A binder at this site on the UPF0173 metal-dependent hydrolase Caur_2542 from Chloroflexus aurantiacus faces a mixed surface. It must cover aromatic and proline side chains in the target's loops while accommodating acidic groups that are costly to strip of water.

The target sequence is: MATLGRNVTITLIGHGTFHLTTPEGRNILIDAWVDGNPVCPEPWKARVRENLAAIFVTHGHFDHIADLVDLARETGATVVCQYDMVPYLEGEGIPAAQLVGFNKGGTVTVADVRATMTTAHHSSTIYENGQIINLGTAAGYVLRFSNGFTVYHTGDTCVTMDMQIIGELYRPDLVILPIGDHFTMDPRQAAYALKLIGAKYAIPEHYGTFPILTGTPEALIEHCREFGVTTEVIALKPGESVS

The starting binder is an antibody Fv: VH: EVQLVQSGAEVKKPGESLRISCKGSGYSFTSYYMHWVRQAPGQGLEWMGGINPSGGSTGYNQKFQGRVTISADKSISTAYLQWSSLKASDTAMYYCARLGYDFRGPFYFDYWGQGTLVTVSS VL: AIQLTQSPSSLSASVGDRVTITCSATQSVKWMHWYLQKPGQSPQLLIYLGSNRASGVPDRFSGSGSGTDFTLKISRVEAEDVGVYYCMQFLRYPYTFGQGTKVEIK

Here is the predicted structure of the unmutated complex.
Amino acid sequence: MATLGRNVTITLIGHGTFHLTTPEGRNILIDAWVDGNPVCPEPWKARVRENLAAIFVTHGHFDHIADLVDLARETGATVVCQYDMVPYLEGEGIPAAQLVGFNKGGTVTVADVRATMTTAHHSSTIYENGQIINLGTAAGYVLRFSNGFTVYHTGDTCVTMDMQIIGELYRPDLVILPIGDHFTMDPRQAAYALKLIGAKYAIPEHYGTFPILTGTPEALIEHCREFGVTTEVIALKPGESVS
Amino acid sequence: EVQLVQSGAEVKKPGESLRISCKGSGYSFTSYYMHWVRQAPGQGLEWMGGINPSGGSTGYNQKFQGRVTISADKSISTAYLQWSSLKASDTAMYYCARLGYDFRGPFYFDYWGQGTLVTVSS
Amino acid sequence: AIQLTQSPSSLSASVGDRVTITCSATQSVKWMHWYLQKPGQSPQLLIYLGSNRASGVPDRFSGSGSGTDFTLKISRVEAEDVGVYYCMQFLRYPYTFGQGTKVEIK
């Protein structure tokens, strides 16, 4: 297993949900599909709740927010999300004091993390009682930790030239990006995204959880060779960590 | 047109093994989870577990963990439910069901097989 | 596990009656699915994601509710609506069904 050596621990909980421990020892989640997630290891269902400081939300699809309200209410964690999700989440029972809404290009500090919201090209809606509820546009995050280590989580997206701008402005050390095909980038598109971003490390996500998500880390690595991309791919299994 | 066709009724004695099947057609078999649902005589529906037929990974209701094995042969688009040692309490109708999905909400069973009646009696 | 309790457990209706079936969950489930099992048949999807009708389901069927309490309604019941109706949650393992509501048409 690769070593980051930067006092940041990144664990794949499953699918698109990640647990991170920051250099100052704070625990955060990116997205919130845990209890019903078919690939989430049983011990991690309890562990994600332990001393949870914040939950960063990329968008409102079920496979990213299914457990969001429960986790937020149970843990008291700050929920960081796109501005237009805030009224929906407050109506679902998350106390207003726990909600931090902002928008693309903005930066907020939660726990010891400076988070800048980026574009992502994906829908963000949910069904409720016969209505399609618009939860704003999908988002990614540049997470800058207190020691300067920088993680770019793209969210669910296609490949986009915005990734080149994000790479130039923030120079992320590590990127987390989808490779599953069908609803997001396939492995070839993701390899090109890594070319645009230029990070040292990449963690693929959003593949294999559903049979229709056919992308693989092996295909990603092959296409990185195709484009001359030197980013090191760290393919985590659910419950595995890198630090 | 999506169809799930199950193997025929079985009459068995306690302690015998059994494998029943569910063949999917009219869709890409490896693109959807296949699940098994049990219905004991005069009783309601009970989820048993499911399989991702692409890689063969399974998930089980804890009640049935270790009691049954779910498997698939993607080359013939068929899922299986298997017992190594049947009990009289295994007498039930067994349905296969395909997991449909819409990421704006949780999943649901969109198509069901016709059922396989398994009778276990001494 | 999340338990789903349906009410009533059985009912008898005349053609044209309005039928109401409720499903109560021990925890919030946001989305409820409904299945109909006609006599001698396998279950079939009726309502998914709380209120969406499956393909071919007539508009006399409607679903509603949120949180822990959900309702299936048949605005004008027909003879073909006989069977056992089940609610189902697919949010948390183990996935669970209600105990069923038997509907007879007289």
């Amino acid at each position: 297993m690769a070593t980051l050596g930067r006092n940041v621990t990144i664990t794949l909980i499953g699918h698109g949900t990640f647990h991170l421990t920051t250099p100052e020892g704070r625990n955060i989640l990116i997205d919130a599909w845990v209890d019903g997630n078919p690939v989430c290891p049983e011990p991690w269902k309890a562990r994600v709740r332990e001393n949870l400081a914040a939950i960063f939300v990329t968008h409102g699809h079920f496979d990213h927010i299914a457990d969001l309200v429960d986790l937020a209410r149970e843990t008291g964690a700050t929920v960081v999300c796109q501005y237009d999700m805030v009224p929906y989440l407050e109506g679902e029972g998350i106390p207003a004091a726990q909600l931090v809404g902002f928008n693309k290009g903005g930066t907020v500090t939660v726990a010891d993390v400076r988070a800048t919201m980026t574009t992502a090209h994906h829908s963000s809606t949910i069904y409720e009682n016969g209505q399609i509820i618009n939860l704003g546009t999908a988002a990614g995050y540049v997470l800058r930790f207190s020691n300067g280590f920088t993680v770019y989580h793209t969210g669910d997206t296609c490949v986009t030239m915005d990734m080149q701008i994000i790479g130039e402005l923030y120079r992320p050390d590590l990127v987390i990006l989808p490779i599953g095909d069908h609803f997001t980038m396939d492995p070839r598109q993701a390899a090109y995204a890594l070319k645009l971003i230029g990070a040292k490390y990449a963690i693929p996500e959003h593949y294999g959880t559903f049979p229709i998500l056919t992308g693989t880390p092996e295909a990603l690595i092959e296409h990185c060779r195709e484009f001359g991309v030197t980013t090191e791919v760290i393919a985590l299994k659910p419950g595995e960590s890198v630090s | 047109e999506v169809q799930l066709v199950q193997s025929g009724a079985e009459v068995k004695k306690p302690g015998e093994s059994l494998r029943i099947s569910c063949k999917g057609s009219g869709y890409s078999f490896t693109s959807y989870y296949m699940h098994w649902v049990r219905q004991a005589p005069g009783q309601g529906l009970e989820w048993m577990g499911g399989i991702n037929p692409s890689g063969g990974s399974t998930g089980y209701n804890q009640k049935f963990q270790g009691r049954v094995t779910i498997s698939a042969d993607k080359s013939i688009s068929t899922a299986y439910l298997q017992w190594s040692s049947l009990k009289a309490s295994d007498t039930a109708m067994y349905y296969c069901a395909r997991l449909g999905y819409d990421f704006r909400g949780p999943f649901y069973f969109d198509y069901w097989g016709q059922g396989t009646l398994v009778t276990v009696s001494s | 596990a999340i338990q789903l309790t349906q009410s009533p457990s059985s009912l008898s209706a005349s053609v044209g009656d309005r039928v109401t079936i409720t499903c109560s969950a021990t925890q919030s489930v946001k989305w409820m699915h409904w299945y109909l099992q006609k006599p001698g048949q396998s279950p079939q999807l009726l309502i998914y994601l709380g209120s969406n009708r499956a393909s071919g389901v007539p508009d006399r069927f409607s679903g509603s509710g949120s949180g822990t309490d959900f309702t299936l309604k048949i605005s004008r019941v027909e003879a073909e609506d006989v069977g056992v109706y089940y609610c189902m949650q697919f949010l948390r393992y183990p996935y669970t069904f209600g105990q069923g509501t038997k509907v007879e048409i007289k």

Numbering is sequential along each chain, with no antibody scheme applied. Binder residues are labelled heavy or light, and all others belong to the target. The structures and binding effects are computed estimates that await experimental confirmation.

The first candidate, heavy S57→Y/light F90→A/light L91→F, is predicted to roughly match the starting design. Heavy Y57 reaches target V39, where serine made no lasting contact, and light position 91 trades target F62 for A66. Light position 90 has no steady partner in either form. Gains and losses may cancel, and the starting design stands.

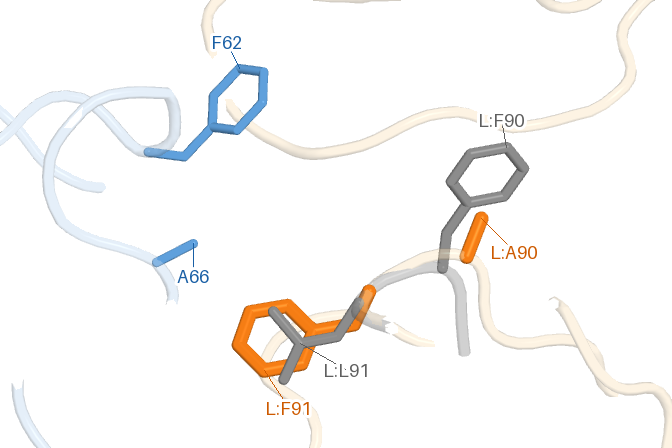
Light L91→F/light F90→A with target F62 and A66; old side chains are gray, new ones orange and target residues blue. Here and below, any dashes link polar atoms that lie close in one sampled model; the text goes by what most predictions agree on, which may be fewer bonds.

With heavy P106→V/light F90→A/light L91→W, the binder is expected to hold the target far more loosely. Heavy P106 and light L91 both originally rest against target F62. The variant cannot be placed reliably, so no new contacts explain the loss, and it is dropped.

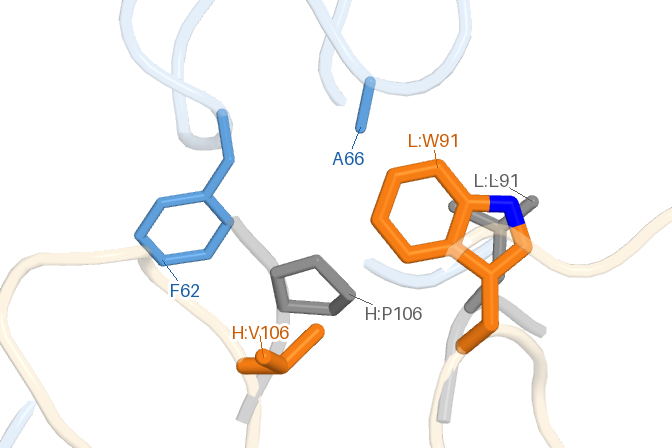
Light L91→W/heavy P106→V with target F62 and A66.

After heavy P106→A/light F90→A/light L91→W, predicted affinity falls below that of the starting design. Heavy A106 loses the proline's contact with target F62, while light position 91 moves from F62 to A66. Reduced cover of that aromatic ring may be the cost, and the set is discarded.

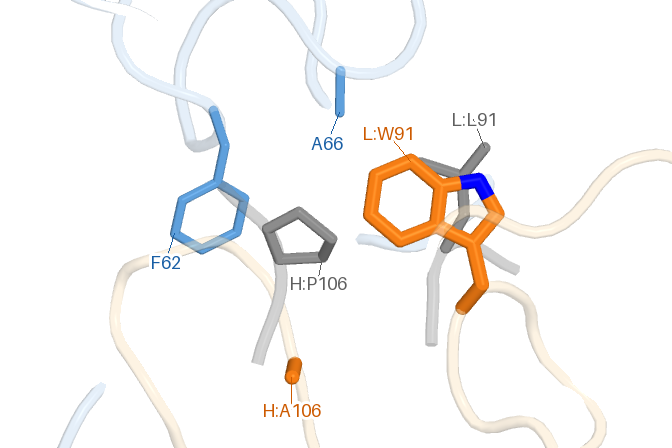
Light L91→W/heavy P106→A with target F62 and A66.

As for heavy F103→Y/light G50→A/light F90→A, modelled binding ends up about the same. Heavy F103 makes a backbone hydrogen bond with target F62 and touches F183 and F210, whereas the tyrosine holds no steady contact. Neither light position engages the target before or after. New contacts elsewhere, with target I126 and N129, may compensate. The starting design remains.

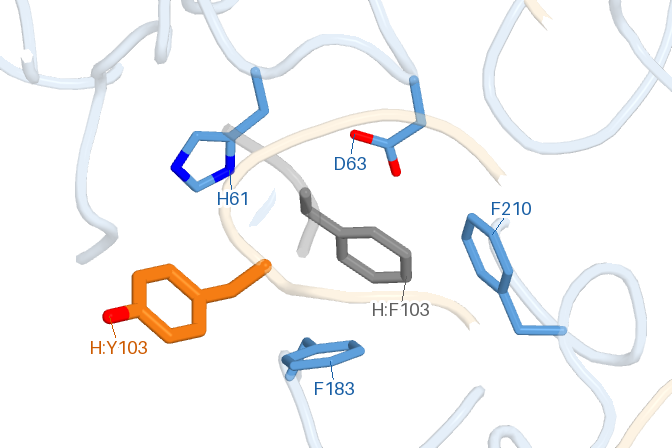
Heavy F103→Y with target H61, D63, F183 and F210.

Light F90→A/light L91→W is predicted to outperform the starting design and becomes the best design so far. The binder shifts, and light W91 lies against target G36, A66 and D67 in place of leucine's contact with F62. The broad indole plausibly suits the shallow surface around glycine and alanine, although an indirect contribution from light A90 cannot be excluded. The same pair fared worse alongside valine or alanine at heavy position 106, which points to the proline's importance.

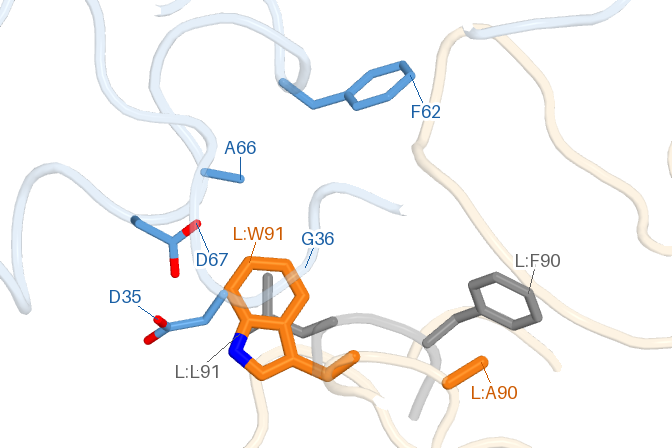
Light L91→W/light F90→A with target D35, G36, F62, A66 and D67.

Once heavy P106→W/light W91→F is introduced into this design, computed binding is far weaker. Heavy position 106 leaves target F62 for F210, and light F91 keeps A66 but loses G36 and D67. Both the missing proline and the smaller ring at light position 91 could contribute, and neither substitution is kept.

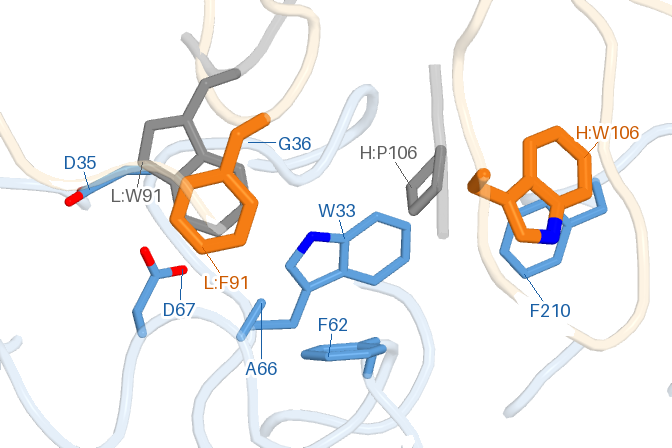
Light W91→F/heavy P106→W with target G36, F62, A66, D67 and F210.

Heavy F103→W/light W91→F brings a predicted loss of affinity relative to the best design so far. Heavy F103, which now lies against target Y127, gives way to a tryptophan that also reaches I132. Light F91 forms a backbone hydrogen bond with target G36 but gives up A66 and D67. This pair is also rejected, casting suspicion on the phenylalanine without isolating it.

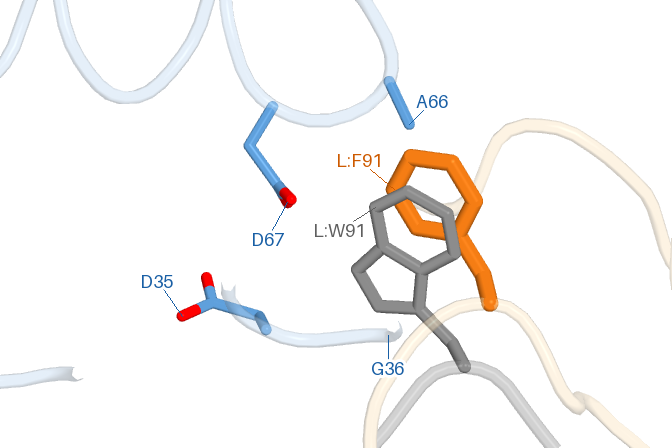
Light W91→F with target D35, G36, A66 and D67.

With heavy S31→D/heavy S54→K, the binder ends up far worse in predicted binding. Beforehand, heavy S31 contacts target I212 and heavy S54 grazes P211. No dependable bound structure emerges for the variant, leaving the cause unresolved, and both serines stay.

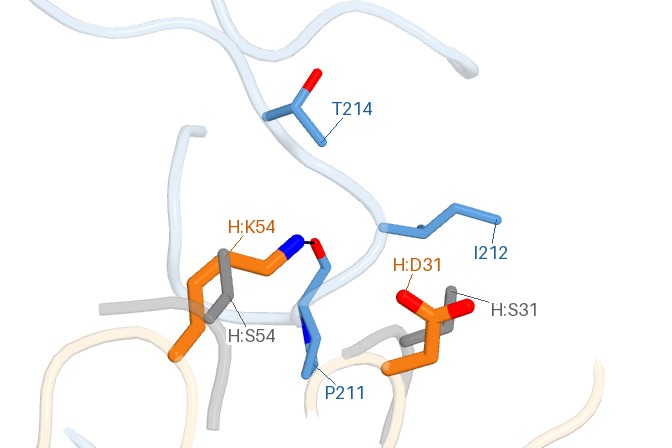
Heavy S31→D/heavy S54→K with target P211, I212 and T214.

The candidate heavy N52→F/heavy Y101→W/heavy F103→V/light Y93→G is computed to underperform the best design so far by a wide margin. The original residues meet target P211, F210, Y127 and, faintly, P38, respectively. Disturbing them together may remove too much support, but the variant's placement is too uncertain to tell. It is set aside.

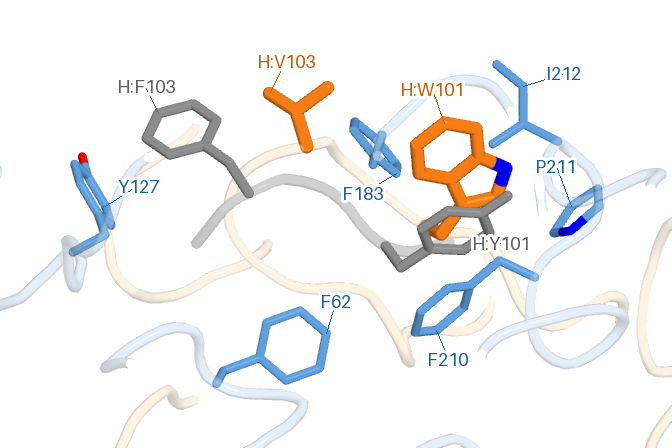
Heavy Y101→W/heavy F103→V with target F62, Y127, F183, F210, P211 and I212.

With heavy S31→D/heavy S57→E/heavy G59→N/light S28→K/light S55→T, the binder is expected to bind more tightly, and the whole set is carried forward. Light K28 forms a salt bridge with target D70 and heavy N59 brushes P38, both from previously unengaged positions. Heavy D31 retains the contact with target I212, while heavy E57 and light T55 find no steady partner. The salt bridge is a plausible but unisolated contributor. Tolerance of heavy D31 here suggests that heavy K54, or its pairing with the aspartate, caused the earlier loss.

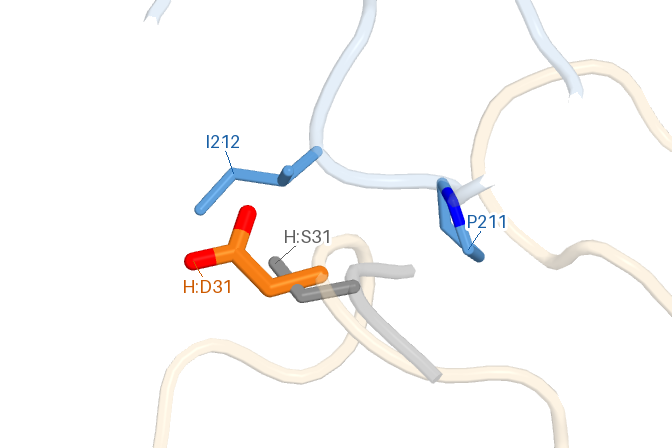
Heavy S31→D with target P211 and I212.

After heavy S28→T, predicted affinity is about level with the best design so far. Neither side chain engages the target steadily, so the added methyl group probably has little to act on. Serine is retained.

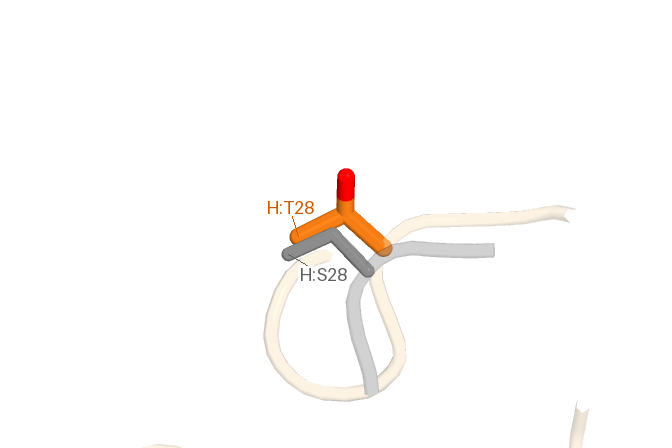
Heavy S28→T, with no target residue near enough to draw.

As for light W91→Y, the binder is modelled to bind about as well as before. Tryptophan at this stage spans target D35, G36, A66 and D67. Tyrosine keeps D35 and G36 and hydrogen-bonds to D67, which may offset the loss of A66. Tryptophan stays.

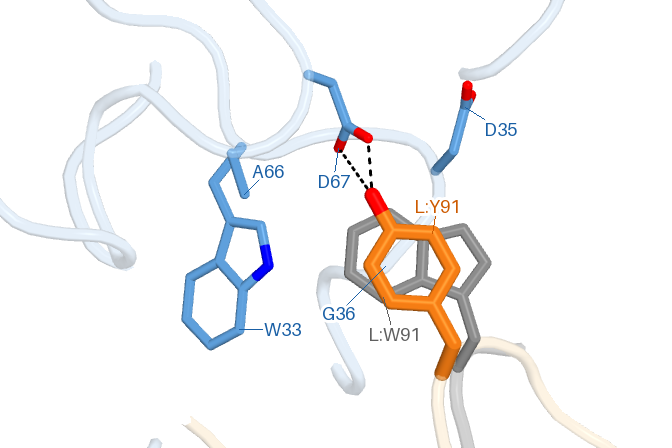
Light W91→Y with target W33, D35, G36, A66 and D67.

Heavy S54→N/heavy G55→S is predicted to outperform the best design so far and replaces it. Heavy N54, like the serine, only skims target P211 and T214, and heavy position 55 remains unengaged. Neighbouring heavy P53 now meets target P211, suggesting an indirect benefit through the shape of CDR-H2.

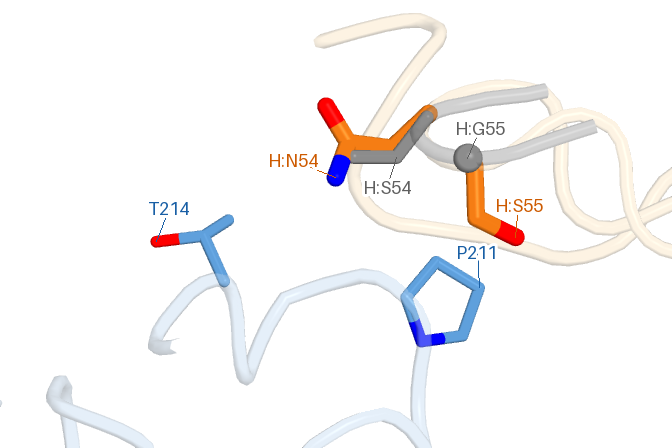
Heavy S54→N/heavy G55→S with target P211 and T214.

Once heavy Y33→V/heavy G105→I/light K30→M is introduced, expected binding is far looser. Heavy V33 keeps target P211 but loses tyrosine's packing and hydrogen bond with T209. Heavy I105 meets target Y127, whereas glycine grazed F62, and light M30 exchanges lysine's hold on A66 for I126 and E128. The binder shifts and loses further contacts along target F210 to I212. Lost hydrogen bonds or added loop bulk may be responsible, and the set is rejected.

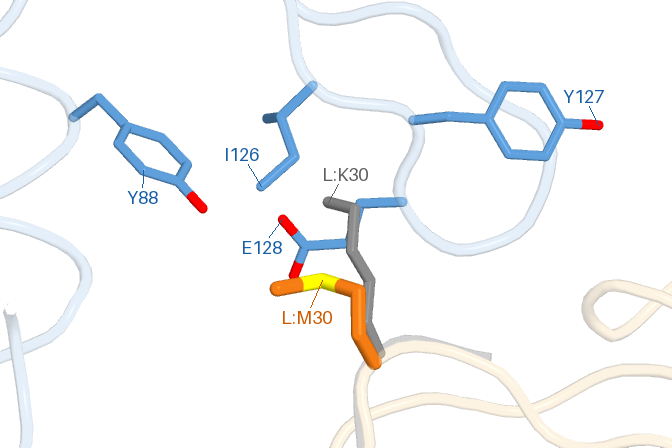
Light K30→M, with the old binder overlaid on the new pose, beside target Y88, I126, Y127 and E128.

The best design overall carries heavy S31→D/S54→N/G55→S/S57→E/G59→N and light S28→K/S55→T/F90→A/L91→W. It is predicted to bind far better than the starting design, with a confidently modelled interface.

Its sequence is: VH: EVQLVQSGAEVKKPGESLRISCKGSGYSFTDYYMHWVRQAPGQGLEWMGGINPNSGETNYNQKFQGRVTISADKSISTAYLQWSSLKASDTAMYYCARLGYDFRGPFYFDYWGQGTLVTVSS VL: AIQLTQSPSSLSASVGDRVTITCSATQKVKWMHWYLQKPGQSPQLLIYLGSNRATGVPDRFSGSGSGTDFTLKISRVEAEDVGVYYCMQAWRYPYTFGQGTKVEIK

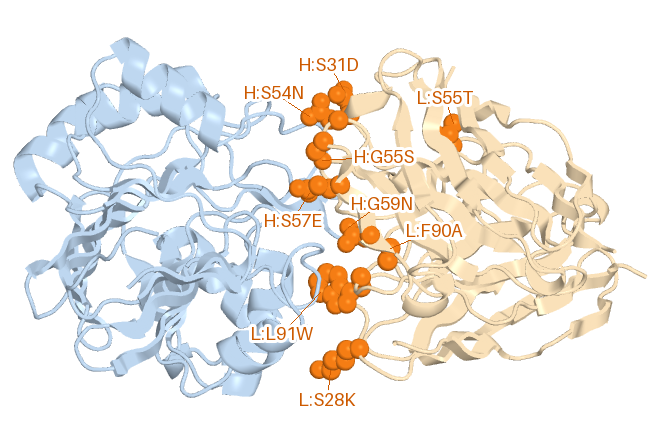
The final complex, with the target pale blue, the binder pale orange and side chains that differ from the start as orange spheres.

The predictions favor a binder that covers the target's nonpolar loop residues with rings: heavy Y33 and P53 at P211, heavy Y101 and F107 at F210, heavy F103 at Y127, heavy P106 at F62 and light Y93 at P38. At light position 91, modelled alongside light A90, they favor an aromatic side chain with a polar group, tryptophan or tyrosine, facing target D35, G36 and D67.

Polar support comes from heavy Y33 and light K30, which hydrogen-bond to the target backbone at T209 and A66, and from light R92, which pairs with E42 despite nearby K45. Heavy N54 and S55 are favored together. Light K28 may help near target D70, although its salt bridge is not among the final design's steady contacts.

The predictions argue most clearly against replacing heavy P106. On the weaker evidence of combined substitutions, they also discourage phenylalanine at light position 91, lysine at heavy position 54, and exchanging interface aromatics for small side chains.